# Fitting a minibinder to the helical face of a DUF2508 protein

The binder covered a largely helical surface on a DUF2508 domain-containing protein from Bacillota, where aromatic and aliphatic side chains lay among charged ones. Every structure and effect on binding described here was computed, not measured.

Target sequence: MKSIWLNTIGSRVQDHTQAEKETLSILEQLDSARQEWINAQNYYDNVLDKDLIDHAAYLLKAAERKYIYLLKVAKEKGIRQHPF

Starting 67-residue binder: SSEEYKMKRKKVKKKLRELAKKYGLSEDDAAKAFDEIFEEALNFLPEEGAIMRANFKVKQKILKLAQ

The two are predicted to dock like this:
Amino acid sequence: MKSIWLNTIGSRVQDHTQAEKETLSILEQLDSARQEWINAQNYYDNVLDKDLIDHAAYLLKAAERKYIYLLKVAKEKGIRQHPF
Amino acid sequence: SSEEYKMKRKKVKKKLRELAKKYGLSEDDAAKAFDEIFEEALNFLPEEGAIMRANFKVKQKILKLAQ
Repeated sequence: MKSIWLNTIGSRVQDHTQAEKETLSILEQLDSARQEWINAQNYYDNVLDKDLIDHAAYLLKAAERKYIYLLKVAKEKGIRQHPF
Repeated sequence: SSEEYKMKRKKVKKKLRELAKKYGLSEDDAAKAFDEIFEEALNFLPEEGAIMRANFKVKQKILKLAQ
């Protein structure tokens, strides 16, 4: 089943509707997930303790999966992503 | 930009080659694996994310093969 939920592009932002609040929340979650993923990659690249490599890999994998999921949600809702 | 990400890919591959060499593994195999995973990831990730995914998977493979 195709879900077609289109934002009204010309909508004013003076009054936030429930749909606009969801869009802003998803964009905030995407940005946070992107930053978490970048941070996890930096941690993994710089881990000094051999016993922490597995911990860093788990964090990185989780961050990747969260980001991919949020991308999918944004695409289903017709939300445009620019920083990625 | 595309040129920025091209340089980032080169830098990441260089580090992966160095890691492979450290453990006596093929540098060319590491670079090839990176390219293959990167291209596949572009089907569902933006270029930045595809670089990050390929980097992680190749490094993880190198470390697994090293033991």

Initially, binder Phe44, Leu45 and Pro46, around the loop between helices 2 and 3, covered target Trp37, Tyr67, Ile68 and Phe84. Along helix 3, binder Met52 met target Trp37 and Ile38, Arg53 paired with target Glu64, and Phe56 lay among target Tyr44, Ala57, Leu60 and Lys61.

Each variant was made from, and compared with, the best design so far, called the working design. Residues below belong to the binder unless assigned to the target.

## Helix 3 and the surrounding scaffold

For Glu4Ile+Glu18Lys+Gln60Glu, predicted affinity rose. On helix 3, Gln60 had only grazed target Tyr44 and Ala57, whereas the negatively charged Glu60 formed a salt bridge with target Lys61. Positions 4 and 18 made no lasting contact, so the bridge was the likeliest explanation, though it was not isolated. This variant became the working design.

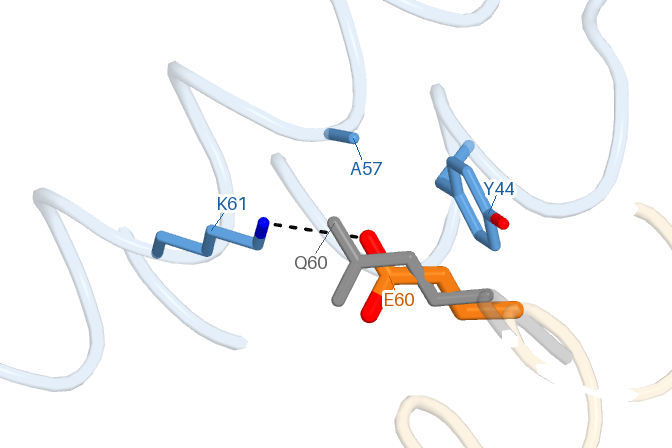
Gln60Glu, with the old side chain gray, the new one orange, and target Tyr44, Ala57 and Lys61 blue. Each close-up shows one of several predicted models, with close polar atoms joined by dashes; the discussion ignores those that don't recur across predictions.

For modelled binding, Lys8Glu+Tyr23Trp+Asp28Glu was inconsequential. These positions, in the N-terminal loop, helix 1 and helix 2 respectively, had no regular target partner before or after. The mutations were dropped.

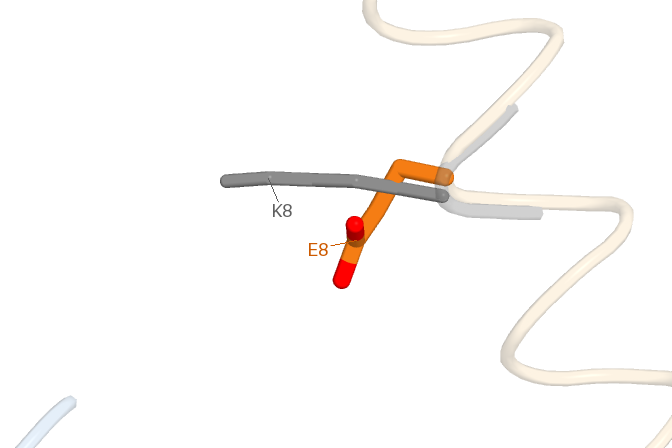
Lys8Glu, with no target residue near enough to draw.

## The interhelical loop and its flanking helices

With Pro46Val, the binder was expected to fall far short of the working design. Pro46 had rested against target Tyr67 and Phe84, but the variant could not be placed reliably. Proline's ring restricts the backbone and may have held the loop in a shape that valine could not maintain.

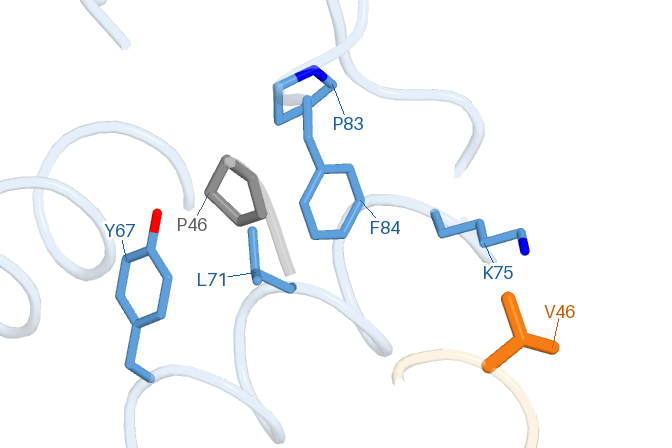
Pro46Val, laid onto the earlier pose beside target Tyr67, Leu71, Lys75, Pro83 and Phe84.

Asp28Glu alone gave a binder predicted to be on par with the working design. It lengthened an acidic side chain on helix 2 without engaging the target, and was not kept.

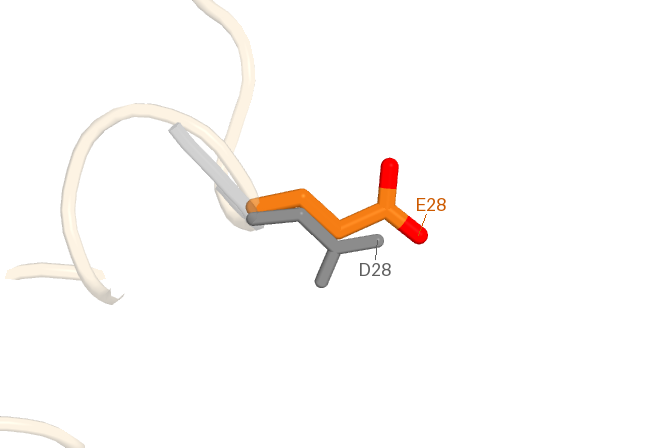
Asp28Glu, with no target residue within drawing range.

For Pro46Gln+Lys59Met+Glu60Leu, computed affinity fell sharply. Besides replacing the loop proline, it removed the charges that paired Lys59 with target Asp45 and Glu60 with target Lys61. No dependable binding arrangement emerged, and the three effects could not be separated.

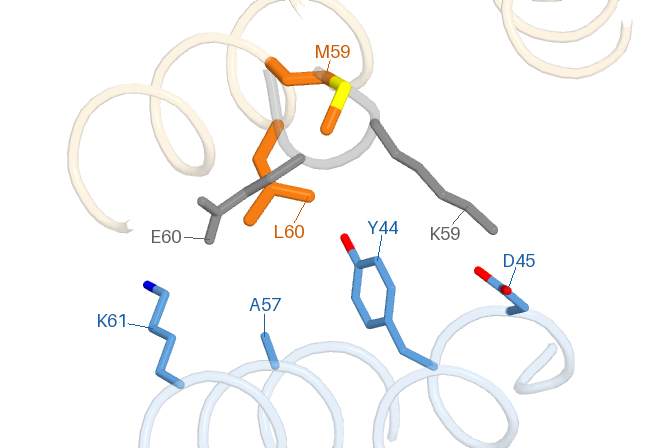
Lys59Met and Glu60Leu, laid onto the earlier pose beside target Tyr44, Asp45, Ala57 and Lys61.

Leu45Phe+Met52Ile+Phe56Trp was very harmful to predicted binding. The original residues had covered much of the hydrophobic surface, including target Trp37, Tyr44 and Ile68, and the variant's placement was uncertain. Larger rings and a β-branched isoleucine may have fitted poorly, although no single mutation could be blamed.

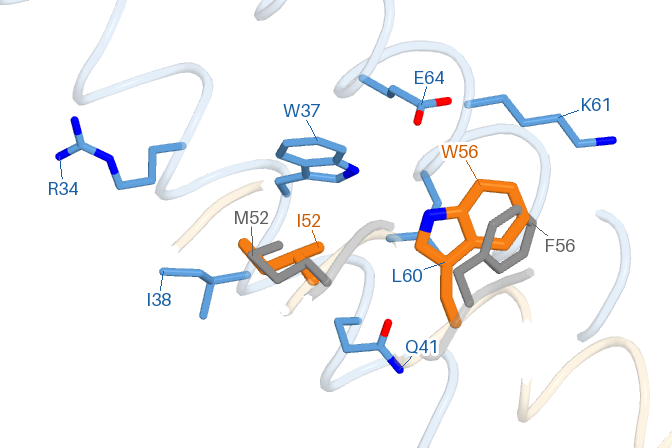
Met52Ile and Phe56Trp, with target Arg34, Trp37, Ile38, Gln41, Leu60, Lys61 and Glu64.

With Lys11Glu+Asp35Asn+Phe38Tyr, the binder was expected to outbind the working design. None of these positions in helices 1 and 2 held a target contact, before or after. Elsewhere, Tyr5 and Glu48 gained packing against target Phe84, suggesting an indirect adjustment of the fit. All three mutations were carried forward.

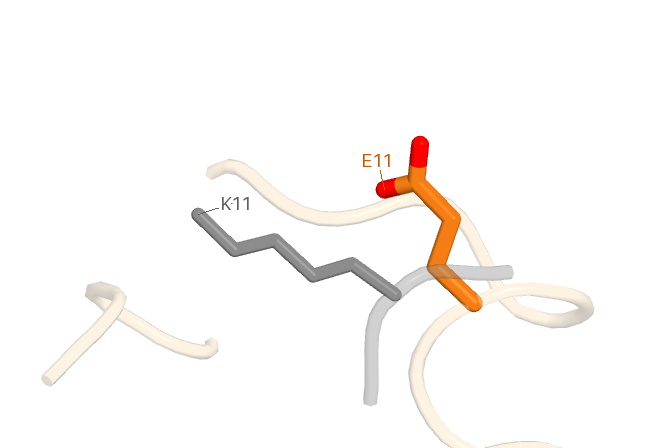
Lys11Glu, with no target residue close enough to show.

## The hydrophobic patches

Leu45Tyr gave a much poorer predicted binder. The loop leucine had nestled against target Trp37, Tyr67 and Ile68. Tyrosine gained a hydrogen bond to target Glu64 but lost target Tyr67, while Phe44 left target Ile68, and Tyr5 and Pro46 left target Phe84. The larger ring apparently displaced its neighbours, at a cost the hydrogen bond did not repay.

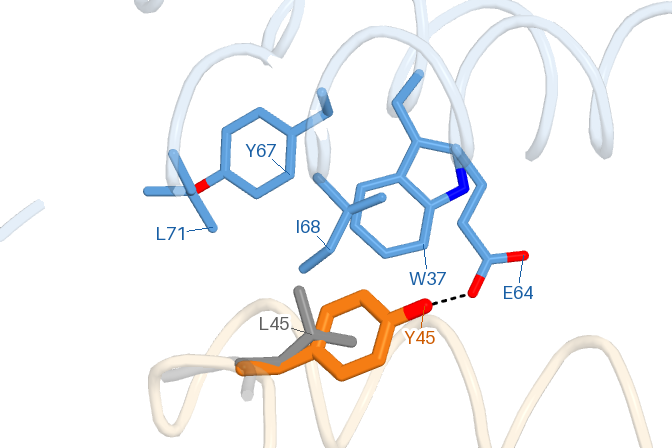
Leu45Tyr among target Trp37, Glu64, Tyr67, Ile68 and Leu71.

For Ser1His+Ile4Asn+Phe56Leu, modelled affinity dropped steeply. Leu56 still reached target Tyr44 and Leu60, but no longer target Ala57 or Lys61. Asn4 lost the packing that Ile4 had by now acquired against target Gln41, and position 1 stayed unengaged. Reduced nonpolar contact at either 4 or 56 could have contributed.

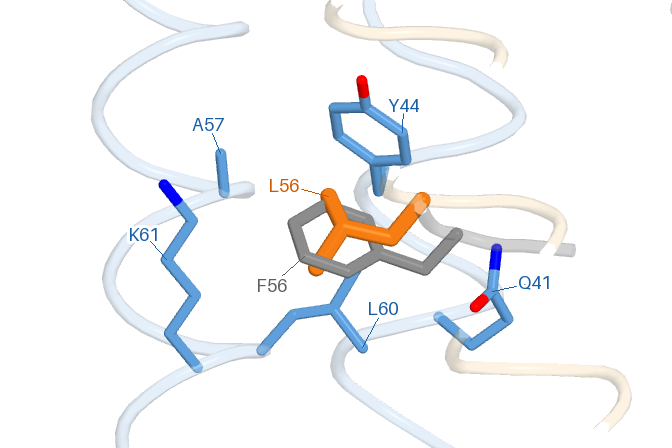
Phe56Leu among target Gln41, Tyr44, Ala57, Leu60 and Lys61.

Glu3Leu+Pro46Phe+Glu60Ile severely harmed predicted binding. Glu3 had only brushed target Asn42, but Pro46 had packed against target Phe84 and Glu60 had paired with target Lys61. As with the other replacements of Pro46, no trustworthy complex emerged, consistent with a structural role for proline, though the lost charge at 60 may also have mattered.

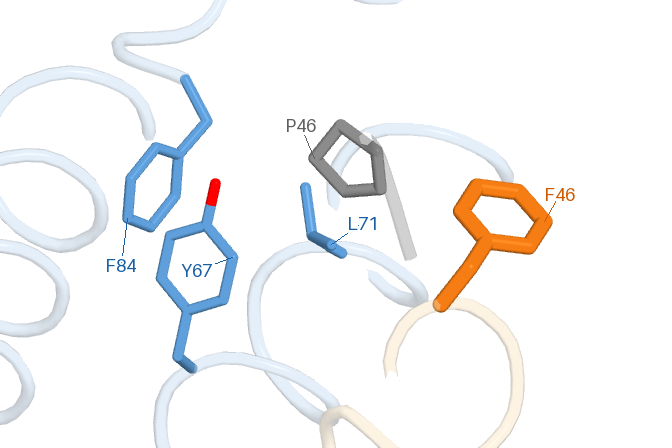
Pro46Phe, laid onto the earlier pose beside target Tyr67, Leu71 and Phe84.

## The N-terminal loop and the first turns of helix 3

With Glu3Gln+Tyr5Phe+Glu48Val, the binder was expected to underperform the working design. Tyr5 had lain against target Ile38 and Phe84, whereas neither Phe5 nor Gln3 kept a target partner. Val48 retained packing with target Phe84 and added a hydrogen bond between their backbones. Losing the tyrosine's contacts plausibly outweighed that gain.

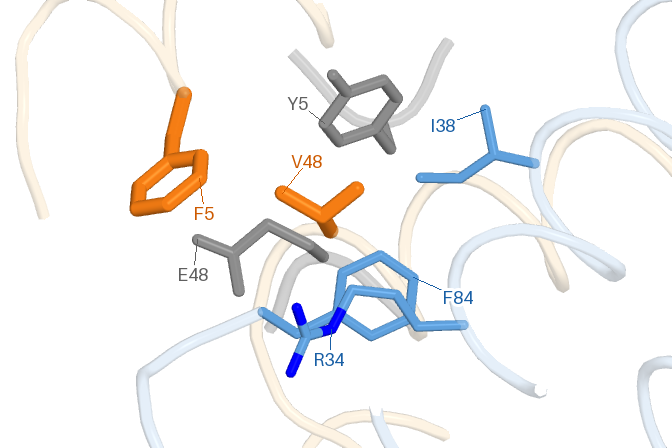
Tyr5Phe and Glu48Val, with target Arg34, Ile38 and Phe84.

Lys8Glu alone gave a better predicted binder, which became the working design. Neither side chain at this loop position touched the target consistently, so contacts did not explain the gain. The same mutation had earlier been part of a neutral variant, but with companion mutations and a different background.

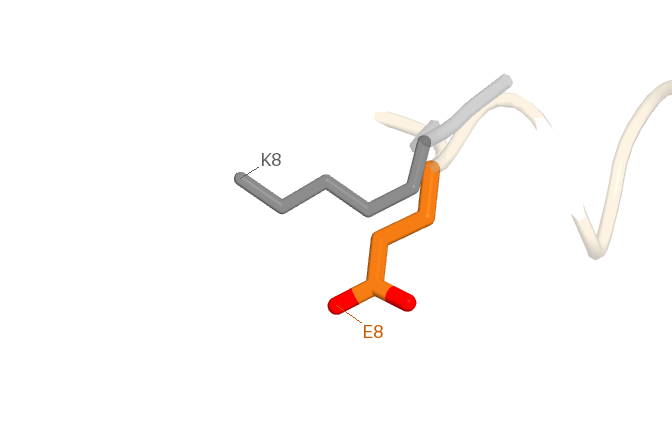
Lys8Glu, with no target residue near enough to appear.

For Arg53Lys, computed affinity fell greatly. Lysine preserved the packing and salt bridge with target Glu64 and avoided arginine's close approach to the like charge of target Arg65. Elsewhere, Glu48 gained a bridge to target Arg34, while Tyr5 lost target Phe84. Charge alone seemed insufficient, and arginine's longer reach and flat guanidinium group may have set the fit.

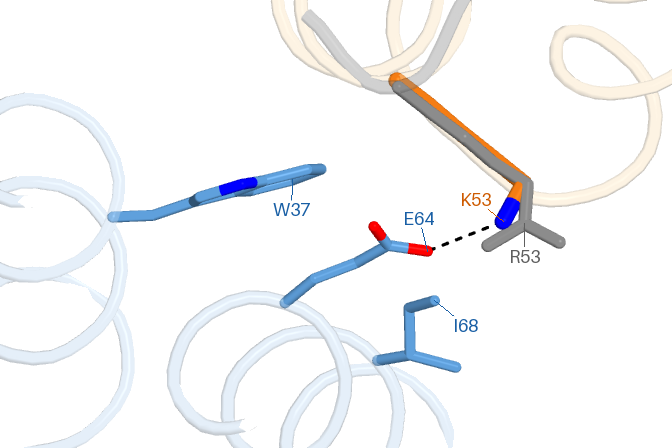
Arg53Lys beside target Trp37, Glu64 and Ile68.

Tyr5Leu was harmful to modelled binding. Leucine did not maintain tyrosine's packing against target Ile38 and Phe84. Because phenylalanine had also lost these contacts, tyrosine's full length or its hydroxyl probably mattered beyond simple hydrophobicity.

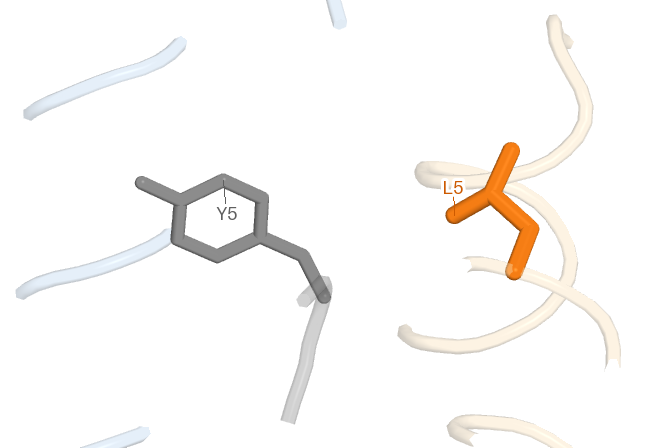
Tyr5Leu, with the old binder laid onto the new pose and no target residue close enough to draw.

With Arg53Tyr, the binder was expected to trail the working design by a wide margin. The ring packed against target Trp37 and Glu64 but could not form a salt bridge, and Tyr5 again lost target Phe84. Together with the lysine result, this suggested that both arginine's charge and its shape counted.

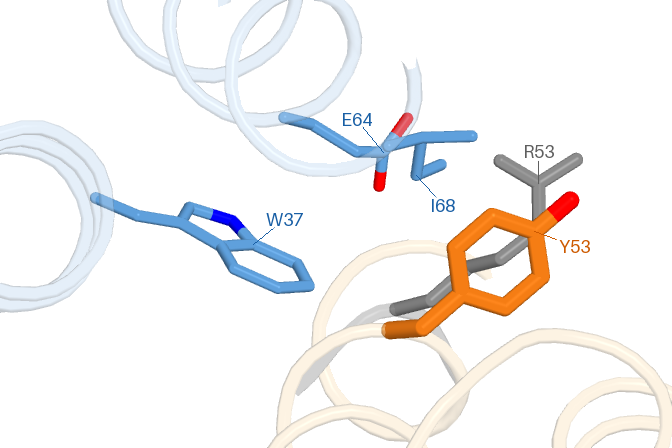
Arg53Tyr beside target Trp37, Glu64 and Ile68.

## The edges around target Ile68 and Tyr44

Phe44Trp gave a far poorer predicted binder. At the end of helix 2, tryptophan still met target Ile68, but neighbouring Leu45 lost target Trp37 and Ile68, and Tyr5 lost target Phe84. The bulkier indole may have lifted the loop, and a new bridge from Glu48 to target Arg34 did not compensate.

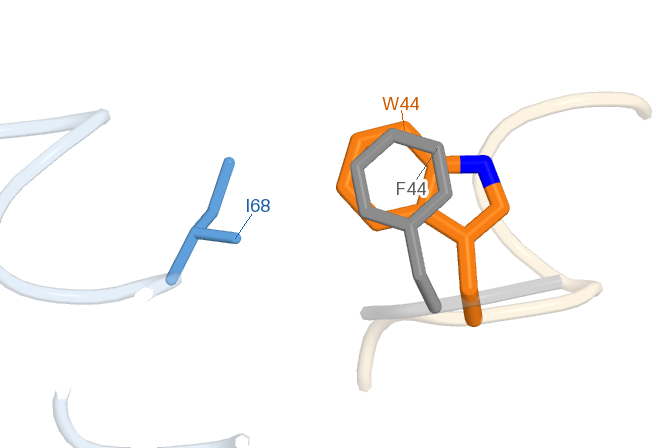
Phe44Trp beside target Ile68.

For Lys59Ile+Glu60Ser+Leu63Phe, predicted affinity fell sharply. Phe63 packed against target Tyr44 and Ile53, where leucine had merely skimmed the former. However, the salt bridges to target Asp45 and Lys61 disappeared and the binder sat differently, suggesting that those pairs had helped to position helix 3.

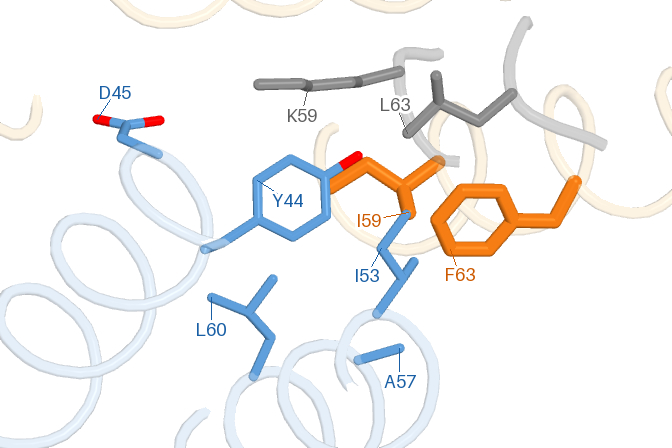
Lys59Ile and Leu63Phe, with target Tyr44, Asp45, Ile53, Ala57 and Leu60.

Ile4Met+Phe56Tyr+Glu60Lys was strongly detrimental to computed binding. Position 4 lost target Gln41, and position 56 lost target Lys61. Lys60 exchanged the salt bridge for a backbone hydrogen bond with target Tyr44, while Lys57 approached target Lys61. Repulsion may have replaced attraction there, although the mutations were not tested separately.

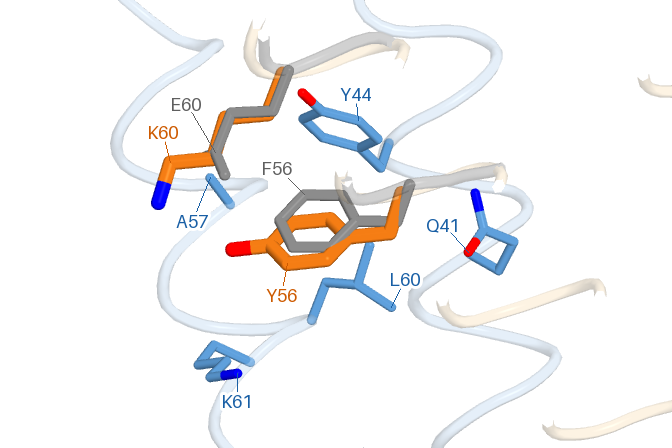
Phe56Tyr and Glu60Lys, with target Gln41, Tyr44, Ala57, Leu60 and Lys61.

## The whole interface

The best design carried Glu4Ile+Lys8Glu+Lys11Glu+Glu18Lys+Asp35Asn+Phe38Tyr+Gln60Glu. It was predicted to bind far better than the starting design, through a confidently modelled interface.

Final sequence: SSEIYKMERKEVKKKLRKLAKKYGLSEDDAAKAFNEIYEEALNFLPEEGAIMRANFKVKEKILKLAQ

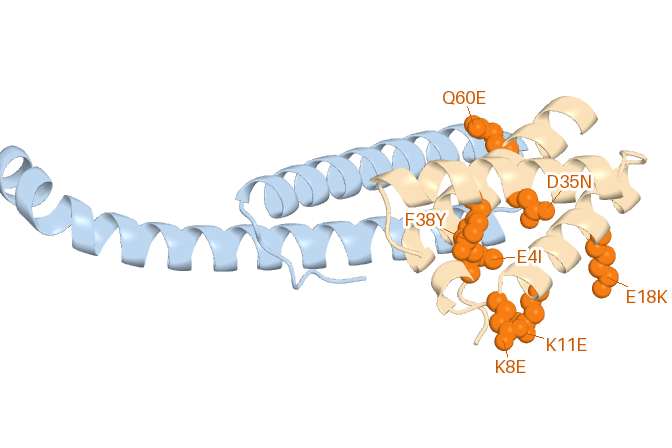
The final complex, with the target pale blue, the binder pale orange, and side chains changed from the start as orange spheres.

The predictions favored closely fitted hydrophobic side chains: Phe44 and Leu45 over target Ile68, Pro46 beside target Phe84, Met52 across target Trp37 and Ile38, and Phe56 between target Tyr44 and Lys61. Tyr5 extended this cover over target Ile38 and Phe84, and Ile4 over target Gln41. They also favored complementary charges along helix 3, with Arg53 facing target Glu64, Lys59 facing target Asp45, and Glu60 facing target Lys61. Evidence for positions 4, 52, 56, 59 and 60 came only from combined mutations.

Changes outside the direct contacts sometimes helped. Within the interface, the predictions argued against enlarging positions 44 or 45, replacing Pro46, giving up the salt bridges, or treating similar side chains as substitutes for Tyr5, Arg53 and Phe56.